Designing an antibody Fv against ribosomal protein bL25

An arginine, second to last in the target sequence, sits on a strand at a site that mixes isoleucines with loops rich in lysine and asparagine. The target is the large ribosomal subunit protein bL25 from Enterobacterales, and the binder is an antibody Fv. Every structure and change in binding here is computed, not measured.

Target: MLTIHAKIKTKNGTKESRKLRIKNNIPAIIYGKNNIQISIILNYNDVTNMQSKNEYSEKPLKILIGKNEILVKIQKVQHHPFQKKLIHIDFIRI

Starting design: VH: QVQLQQSGPELVRPGVSVKISCKGSGYDITEYSTHWVKQSHAESLEWIGVISLENDLINYNQKFKDKATMTVDISSSTAYLELARLTSEDSAIYYCARLNAIRLYFDYWGQGTLVTVSS VL: DIVMTQTPKFLLVSAGDKVTITCKASQSVRRYVTWYQQKPGQSPKLLIYYASSRYAGVPDRFTGSGYGTDFTFTISTVQAEDLAVYFCQQSDGKIFTFGGGTKVEIK

Binder residues are labelled VH or VL, and all others belong to the target. Numbering runs sequentially along each chain and follows no antibody scheme. Each step mutates the baseline, the best design so far.

1. Q: What does VH Glu54Lys + VH Ala101Gly, in CDR-H2 and CDR-H3, do? A: The pair comes out far behind in the prediction and is dropped. VH Glu54 only grazed target Lys9 and Ser39, while VH Ala101 lay against Ile38 and hydrogen-bonded through its backbone to Arg93. The mutant cannot be placed reliably on the target. Glycine may loosen the loop, or nearby target lysines may repel the new lysine, but the effects cannot be separated.

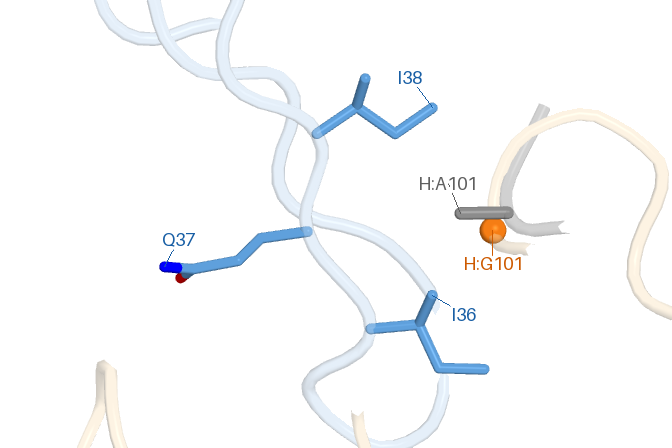
VH Ala101Gly, with the old residue in gray, the new in orange, and target Ile36, Gln37 and Ile38 in blue. Throughout, dashed lines are the polar contacts of just the one model drawn; only those that persist from model to model count as bonds in the text.

2. Q: How does VH Leu57Tyr, in CDR-H2, fare? A: The prediction is about level, so the baseline stays. Leucine rested on target Asn35 and Ile36; tyrosine keeps only Asn35, while VL Asp92 gains packing against Lys33. The position seems to tolerate a ring without profiting from it.

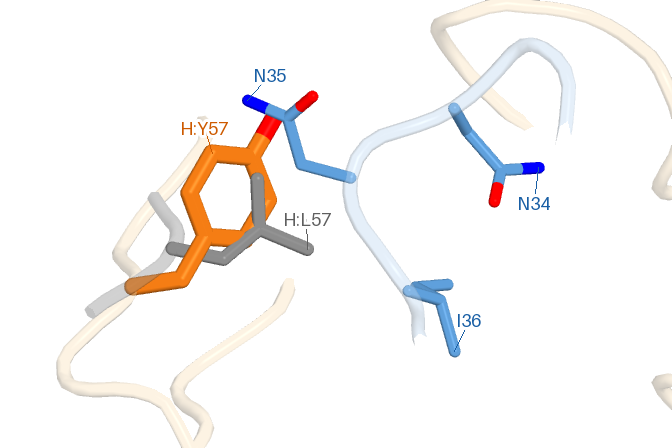
VH Leu57Tyr with target Asn34, Asn35 and Ile36.

3. Q: What follows from VL Phe96His, in CDR-L3? A: The design is less likely to bind, by the model. Phenylalanine pressed against target Asn34 and Ile36, whereas histidine merely brushes Asn34. A smaller, more polar ring probably covers the isoleucine poorly.

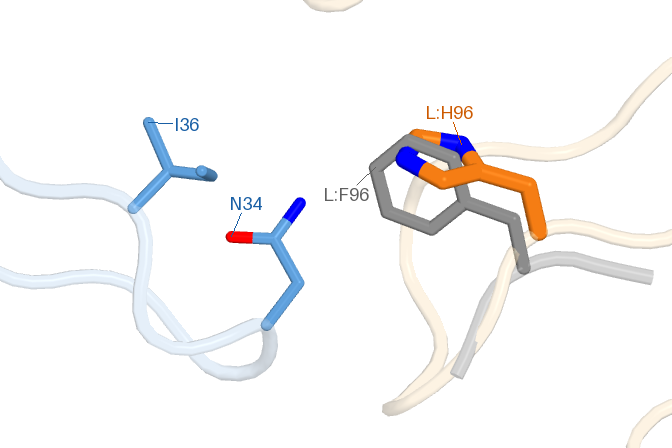
VL Phe96His with target Asn34 and Ile36.

4. Q: What about VH Ala101Val + VH Ile102Pro, in CDR-H3? A: This pair falls far behind in the prediction. Both original residues hydrogen-bonded through their backbones to target Arg93, with the alanine against Ile38 and the isoleucine against Ile65, Asn68 and Ile70. No dependable bound structure emerges for the mutant. Proline lacks a backbone NH and valine adds bulk, so either could disturb this fit.

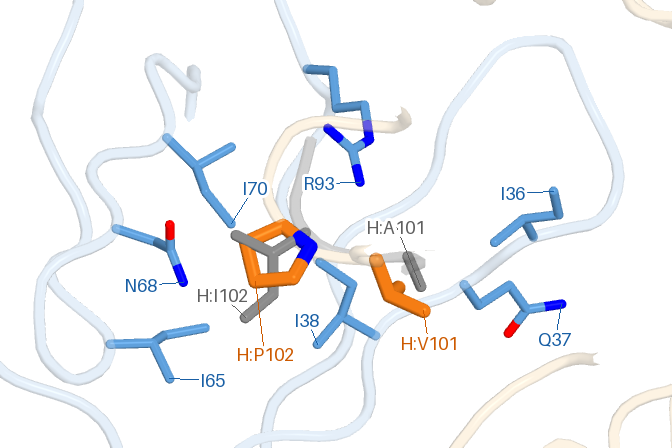
VH Ala101Val + VH Ile102Pro with target residues including Ile38, Ile65, Ile70 and Arg93.

5. Q: How does VL Phe96Arg compare with the baseline? A: By the model, it is less likely to bind. Arginine only skims target Asn34 and Ile36, where phenylalanine sat snugly, and the salt bridge from VL Asp92 to Lys33 disappears. VL Tyr32 gains contacts with Arg93 and Ile94, but a flexible, charged side chain appears to be a poor substitute for the ring.

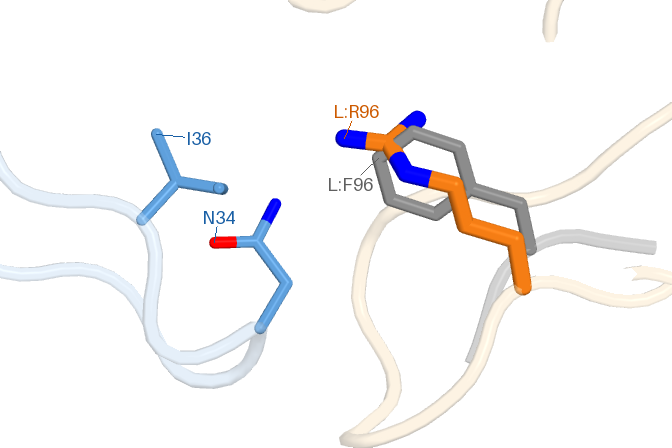
VL Phe96Arg with target Asn34 and Ile36.

6. Q: What is the effect of VH Asp28Gly, in CDR-H1? A: Predicted binding is essentially unchanged, and the mutation is not kept. Aspartate scarcely reached target Asn12 and glycine makes no lasting contact, suggesting a peripheral position.

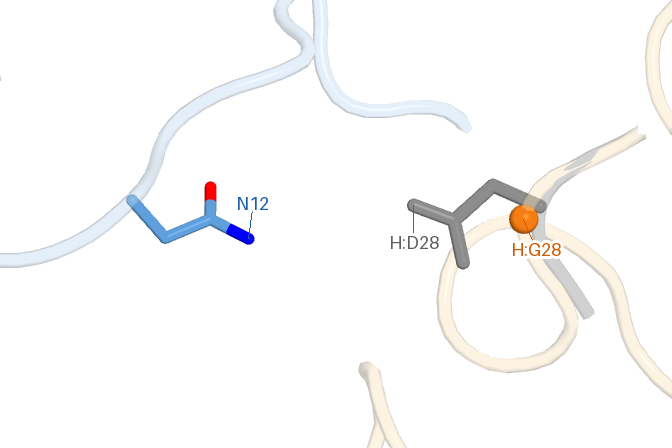
VH Asp28Gly with target Asn12.

7. Q: How does VH Leu104His, in CDR-H3, turn out? A: It comes out behind in the prediction. Leucine lay against target Ile36 and Arg93; histidine leaves Ile36 and only grazes Asn34 and Arg93. Nearby, VH Arg103 trades its hydrogen bond to the Glu69 backbone for one to Asn68. Lost nonpolar cover of Ile36 is a plausible cause.

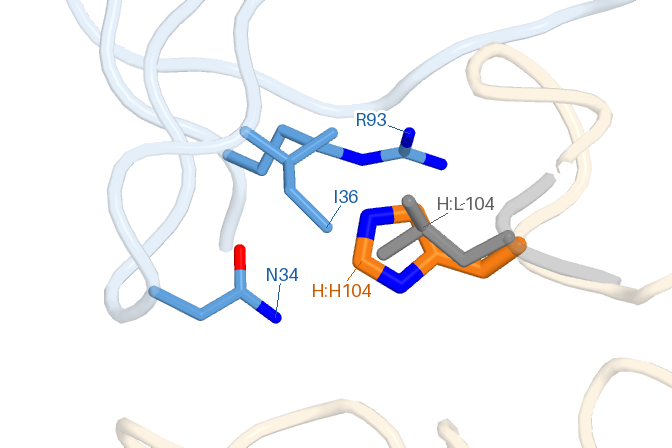
VH Leu104His with target Asn34, Ile36 and Arg93.

8. Q: What does VL Phe96Trp do? A: The design is more likely to bind, by the model, and becomes the baseline. Tryptophan keeps phenylalanine's contacts with target Asn34 and Ile36, while VL Tyr32 gains packing on Arg93 and a hydrogen bond to the Ile94 backbone. Those gains also appeared in step 5, so the likelier explanation is the broad ring covering a patch that histidine and arginine hardly touched.

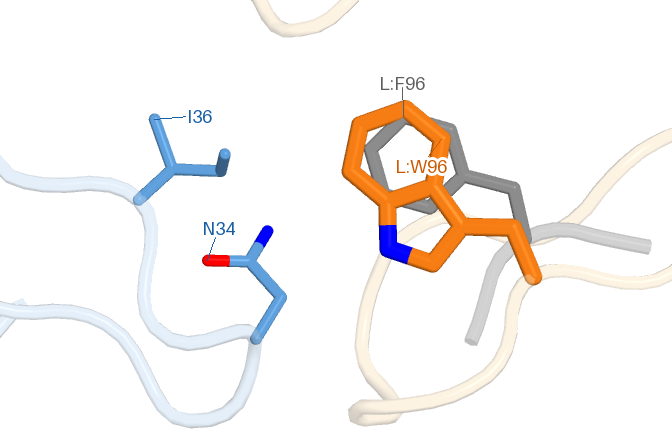
VL Phe96Trp with target Asn34 and Ile36.

9. Q: What about VL Lys94Val, in CDR-L3? A: The prediction puts it behind the baseline. Lysine lay along target Asn35, whereas valine makes only glancing contact with Lys33 and Asn34. The short, branched side chain probably lacks the reach.

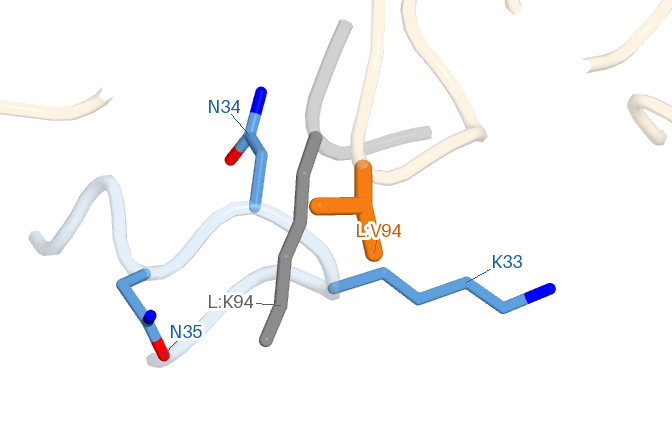
VL Lys94Val with target Lys33, Asn34 and Asn35.

10. Q: How does VH Arg103Tyr + VH Leu104Ile, in CDR-H3, fare? A: The pair is less likely to bind, by the model. Tyrosine keeps arginine's contact with target Asn68, and also touches Glu69 and hydrogen-bonds to its backbone. Isoleucine, like leucine, meets Ile36 and Arg93. However, VH Ile102 loses Ile65 and VL Tyr32 loses its bond to Ile94. These losses may outweigh the gains, though neither mutation can be singled out.

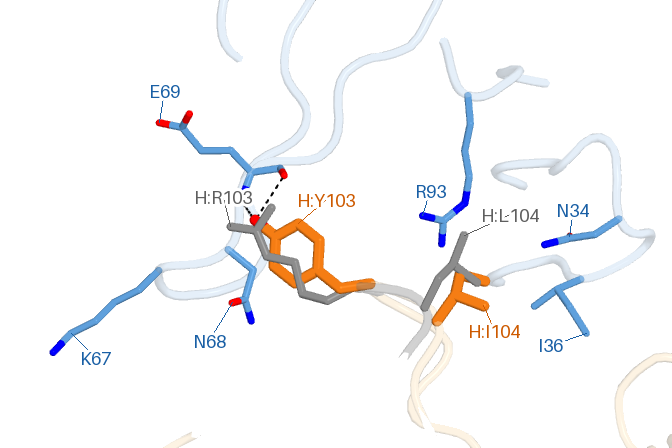
VH Arg103Tyr + VH Leu104Ile with target residues including Ile36, Asn68, Glu69 and Arg93.

11. Q: What follows from VL Tyr32Leu, in CDR-L1? A: It ends up behind in the prediction. Tyrosine leaned on target Arg93 and hydrogen-bonded to the Ile94 backbone; leucine holds no stable contact. New hydrogen bonds from VL Arg30 to the Ile94 backbone and VL Tyr50 to Arg93 apparently fail to compensate.

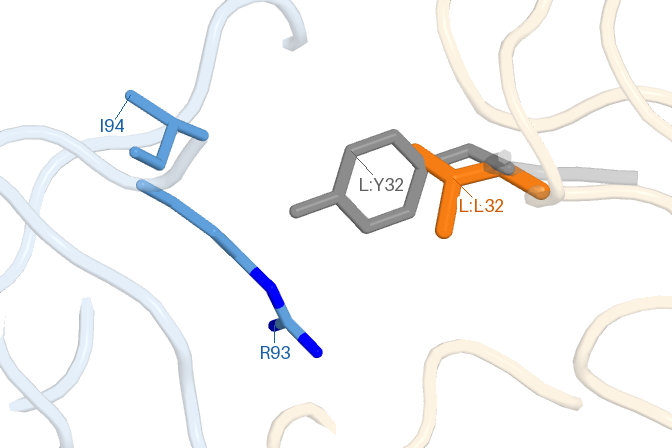
VL Tyr32Leu with target Arg93 and Ile94.

12. Q: What is the effect of VH Arg103Asn? A: It comes out ahead in the prediction and is carried forward. Arginine rested against target Asn68; asparagine instead hydrogen-bonds to the Glu69 backbone, and VL Tyr50 gains a bond to the Ile94 backbone. Tyrosine also reached Glu69 in step 10, so the benefit may lie in making that bond with a compact side chain that spares neighbouring contacts.

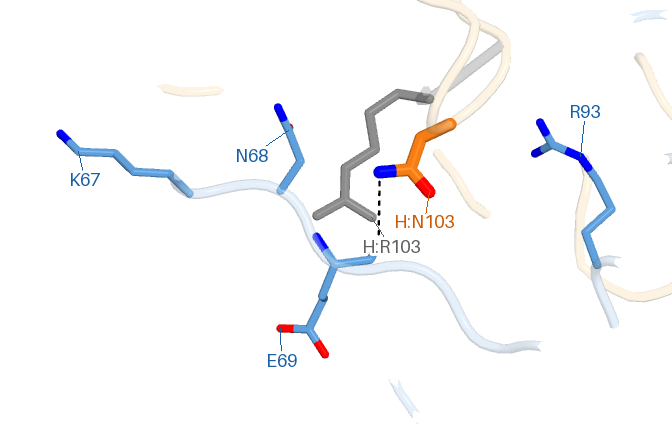
VH Arg103Asn with target Lys67, Asn68, Glu69 and Arg93.

13. Q: How does VH Asn100Asp + VL Gly93Arg, in CDR-H3 and CDR-L3, turn out? A: By the model, the pair is more likely to bind, and both mutations join the baseline. The old residues only brushed target Asn68 and Asn34, respectively. The aspartate has no lasting contact, and the arginine sits near the like charge of Lys33. VH Asn103 gains a hydrogen bond to Asn68 and VL Lys94 settles against Asn35, but contacts elsewhere with Asn12, Ile38 and Ile94 are lost. The contacts do not explain this result, and neither mutation can be credited alone.

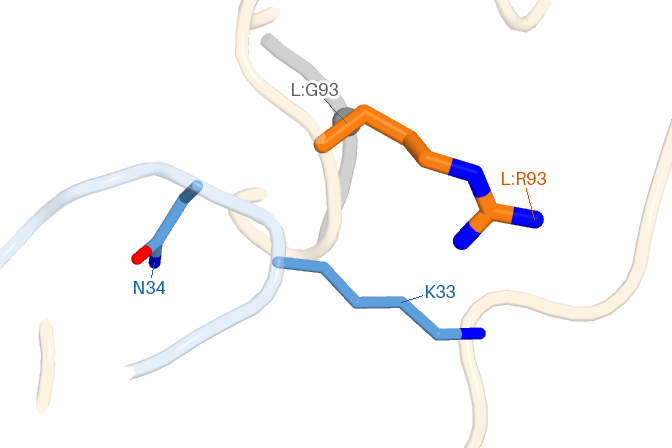
VL Gly93Arg with target Lys33 and Asn34.

14. Q: What does VH Leu99Phe + VL Lys94Asp, in CDR-H3 and CDR-L3, do? A: The design lands far behind in the prediction. Phenylalanine keeps leucine's contact with target Ile36, while aspartate gives up lysine's contact with Asn35 and hydrogen-bonds to the Asn34 backbone. Other VH contacts form at Asn34 and Ile36, but VH Leu104 loses Ile36, VH Asn103 its bond to Asn68, and VL Arg30 its packing on Lys33. Either mutation may have shifted the binder's seating.

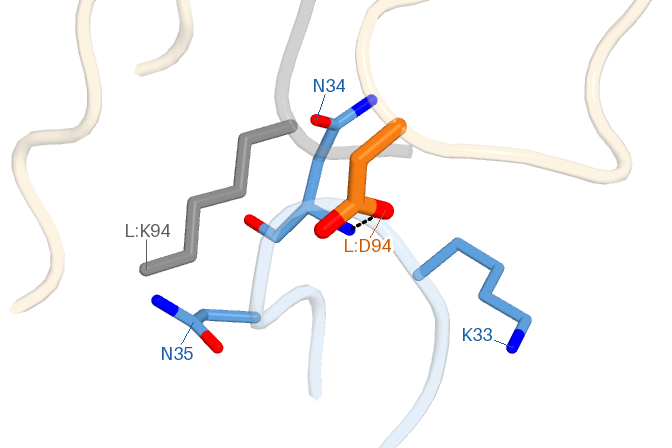
VL Lys94Asp with target Lys33, Asn34 and Asn35.

15. Q: How does VH Leu57Phe compare with the baseline? A: The two roughly tie in the prediction, so leucine stays. Both side chains rest on target Asn35, and as with tyrosine, the ring seems to add nothing.

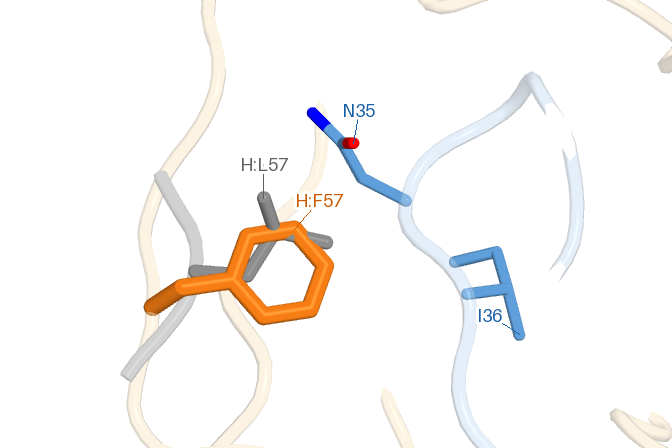
VH Leu57Phe with target Asn35 and Ile36.

16. Q: What about VL Tyr32Ser? A: It is less likely to bind, by the model. Serine loses tyrosine's contacts with target Arg93 and Ile94, and VL Arg30 no longer rests on Lys33. Taken with step 11, this suggests that the position needs a ring with a hydroxyl at its tip, which neither leucine nor serine supplies.

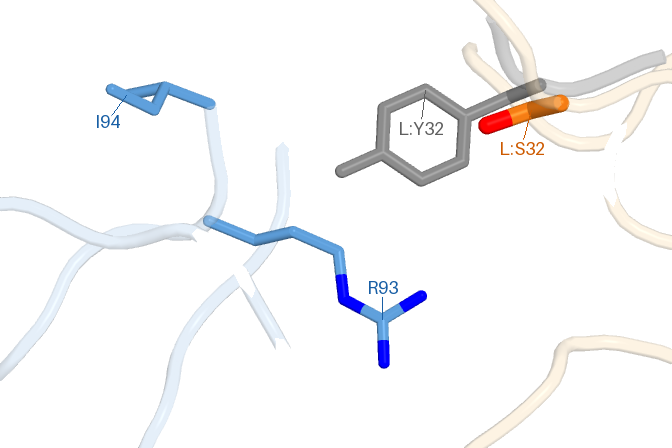
VL Tyr32Ser with target Arg93 and Ile94.

The best design is the baseline from step 13, carrying VH Asn100Asp + VH Arg103Asn + VL Gly93Arg + VL Phe96Trp. It comes out far ahead of the start in the prediction, and its interface is modelled with confidence.

Final design: VH: QVQLQQSGPELVRPGVSVKISCKGSGYDITEYSTHWVKQSHAESLEWIGVISLENDLINYNQKFKDKATMTVDISSSTAYLELARLTSEDSAIYYCARLDAINLYFDYWGQGTLVTVSS VL: DIVMTQTPKFLLVSAGDKVTITCKASQSVRRYVTWYQQKPGQSPKLLIYYASSRYAGVPDRFTGSGYGTDFTFTISTVQAEDLAVYFCQQSDRKIWTFGGGTKVEIK

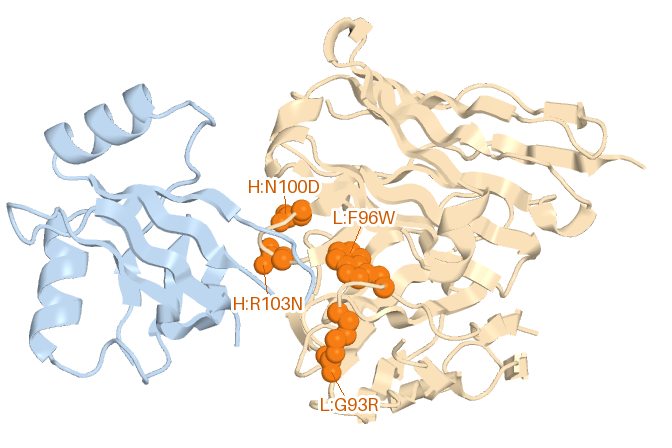
The final complex, with the target pale blue, the binder pale orange, and side chains that differ from the start as orange spheres.

The predictions favor nonpolar cover for target Ile36: a large aromatic at VL 96, with tryptophan the best tried, alongside leucines at VH 99 and VH 104. Around target Arg93, they favor tyrosine at VL 32 and the backbone hydrogen bonds of VH Ala101 and VH Ile102, whose side chain lies against Ile8, Ile65 and Ile70. A compact asparagine suits VH 103, and a long lysine suits VL 94. VH Asp100 and VL Arg93 are supported only as a pair, while VH 28 and VH 57 tolerate the mutations tried.

The predictions argue against polar or charged replacements over Ile36 and against shorter side chains at VL 32 or VL 94. The largest predicted losses come from paired mutations that include glycine or proline at VH 101–102, or a bulkier VH 99 with an acidic VL 94, so those combinations are best avoided.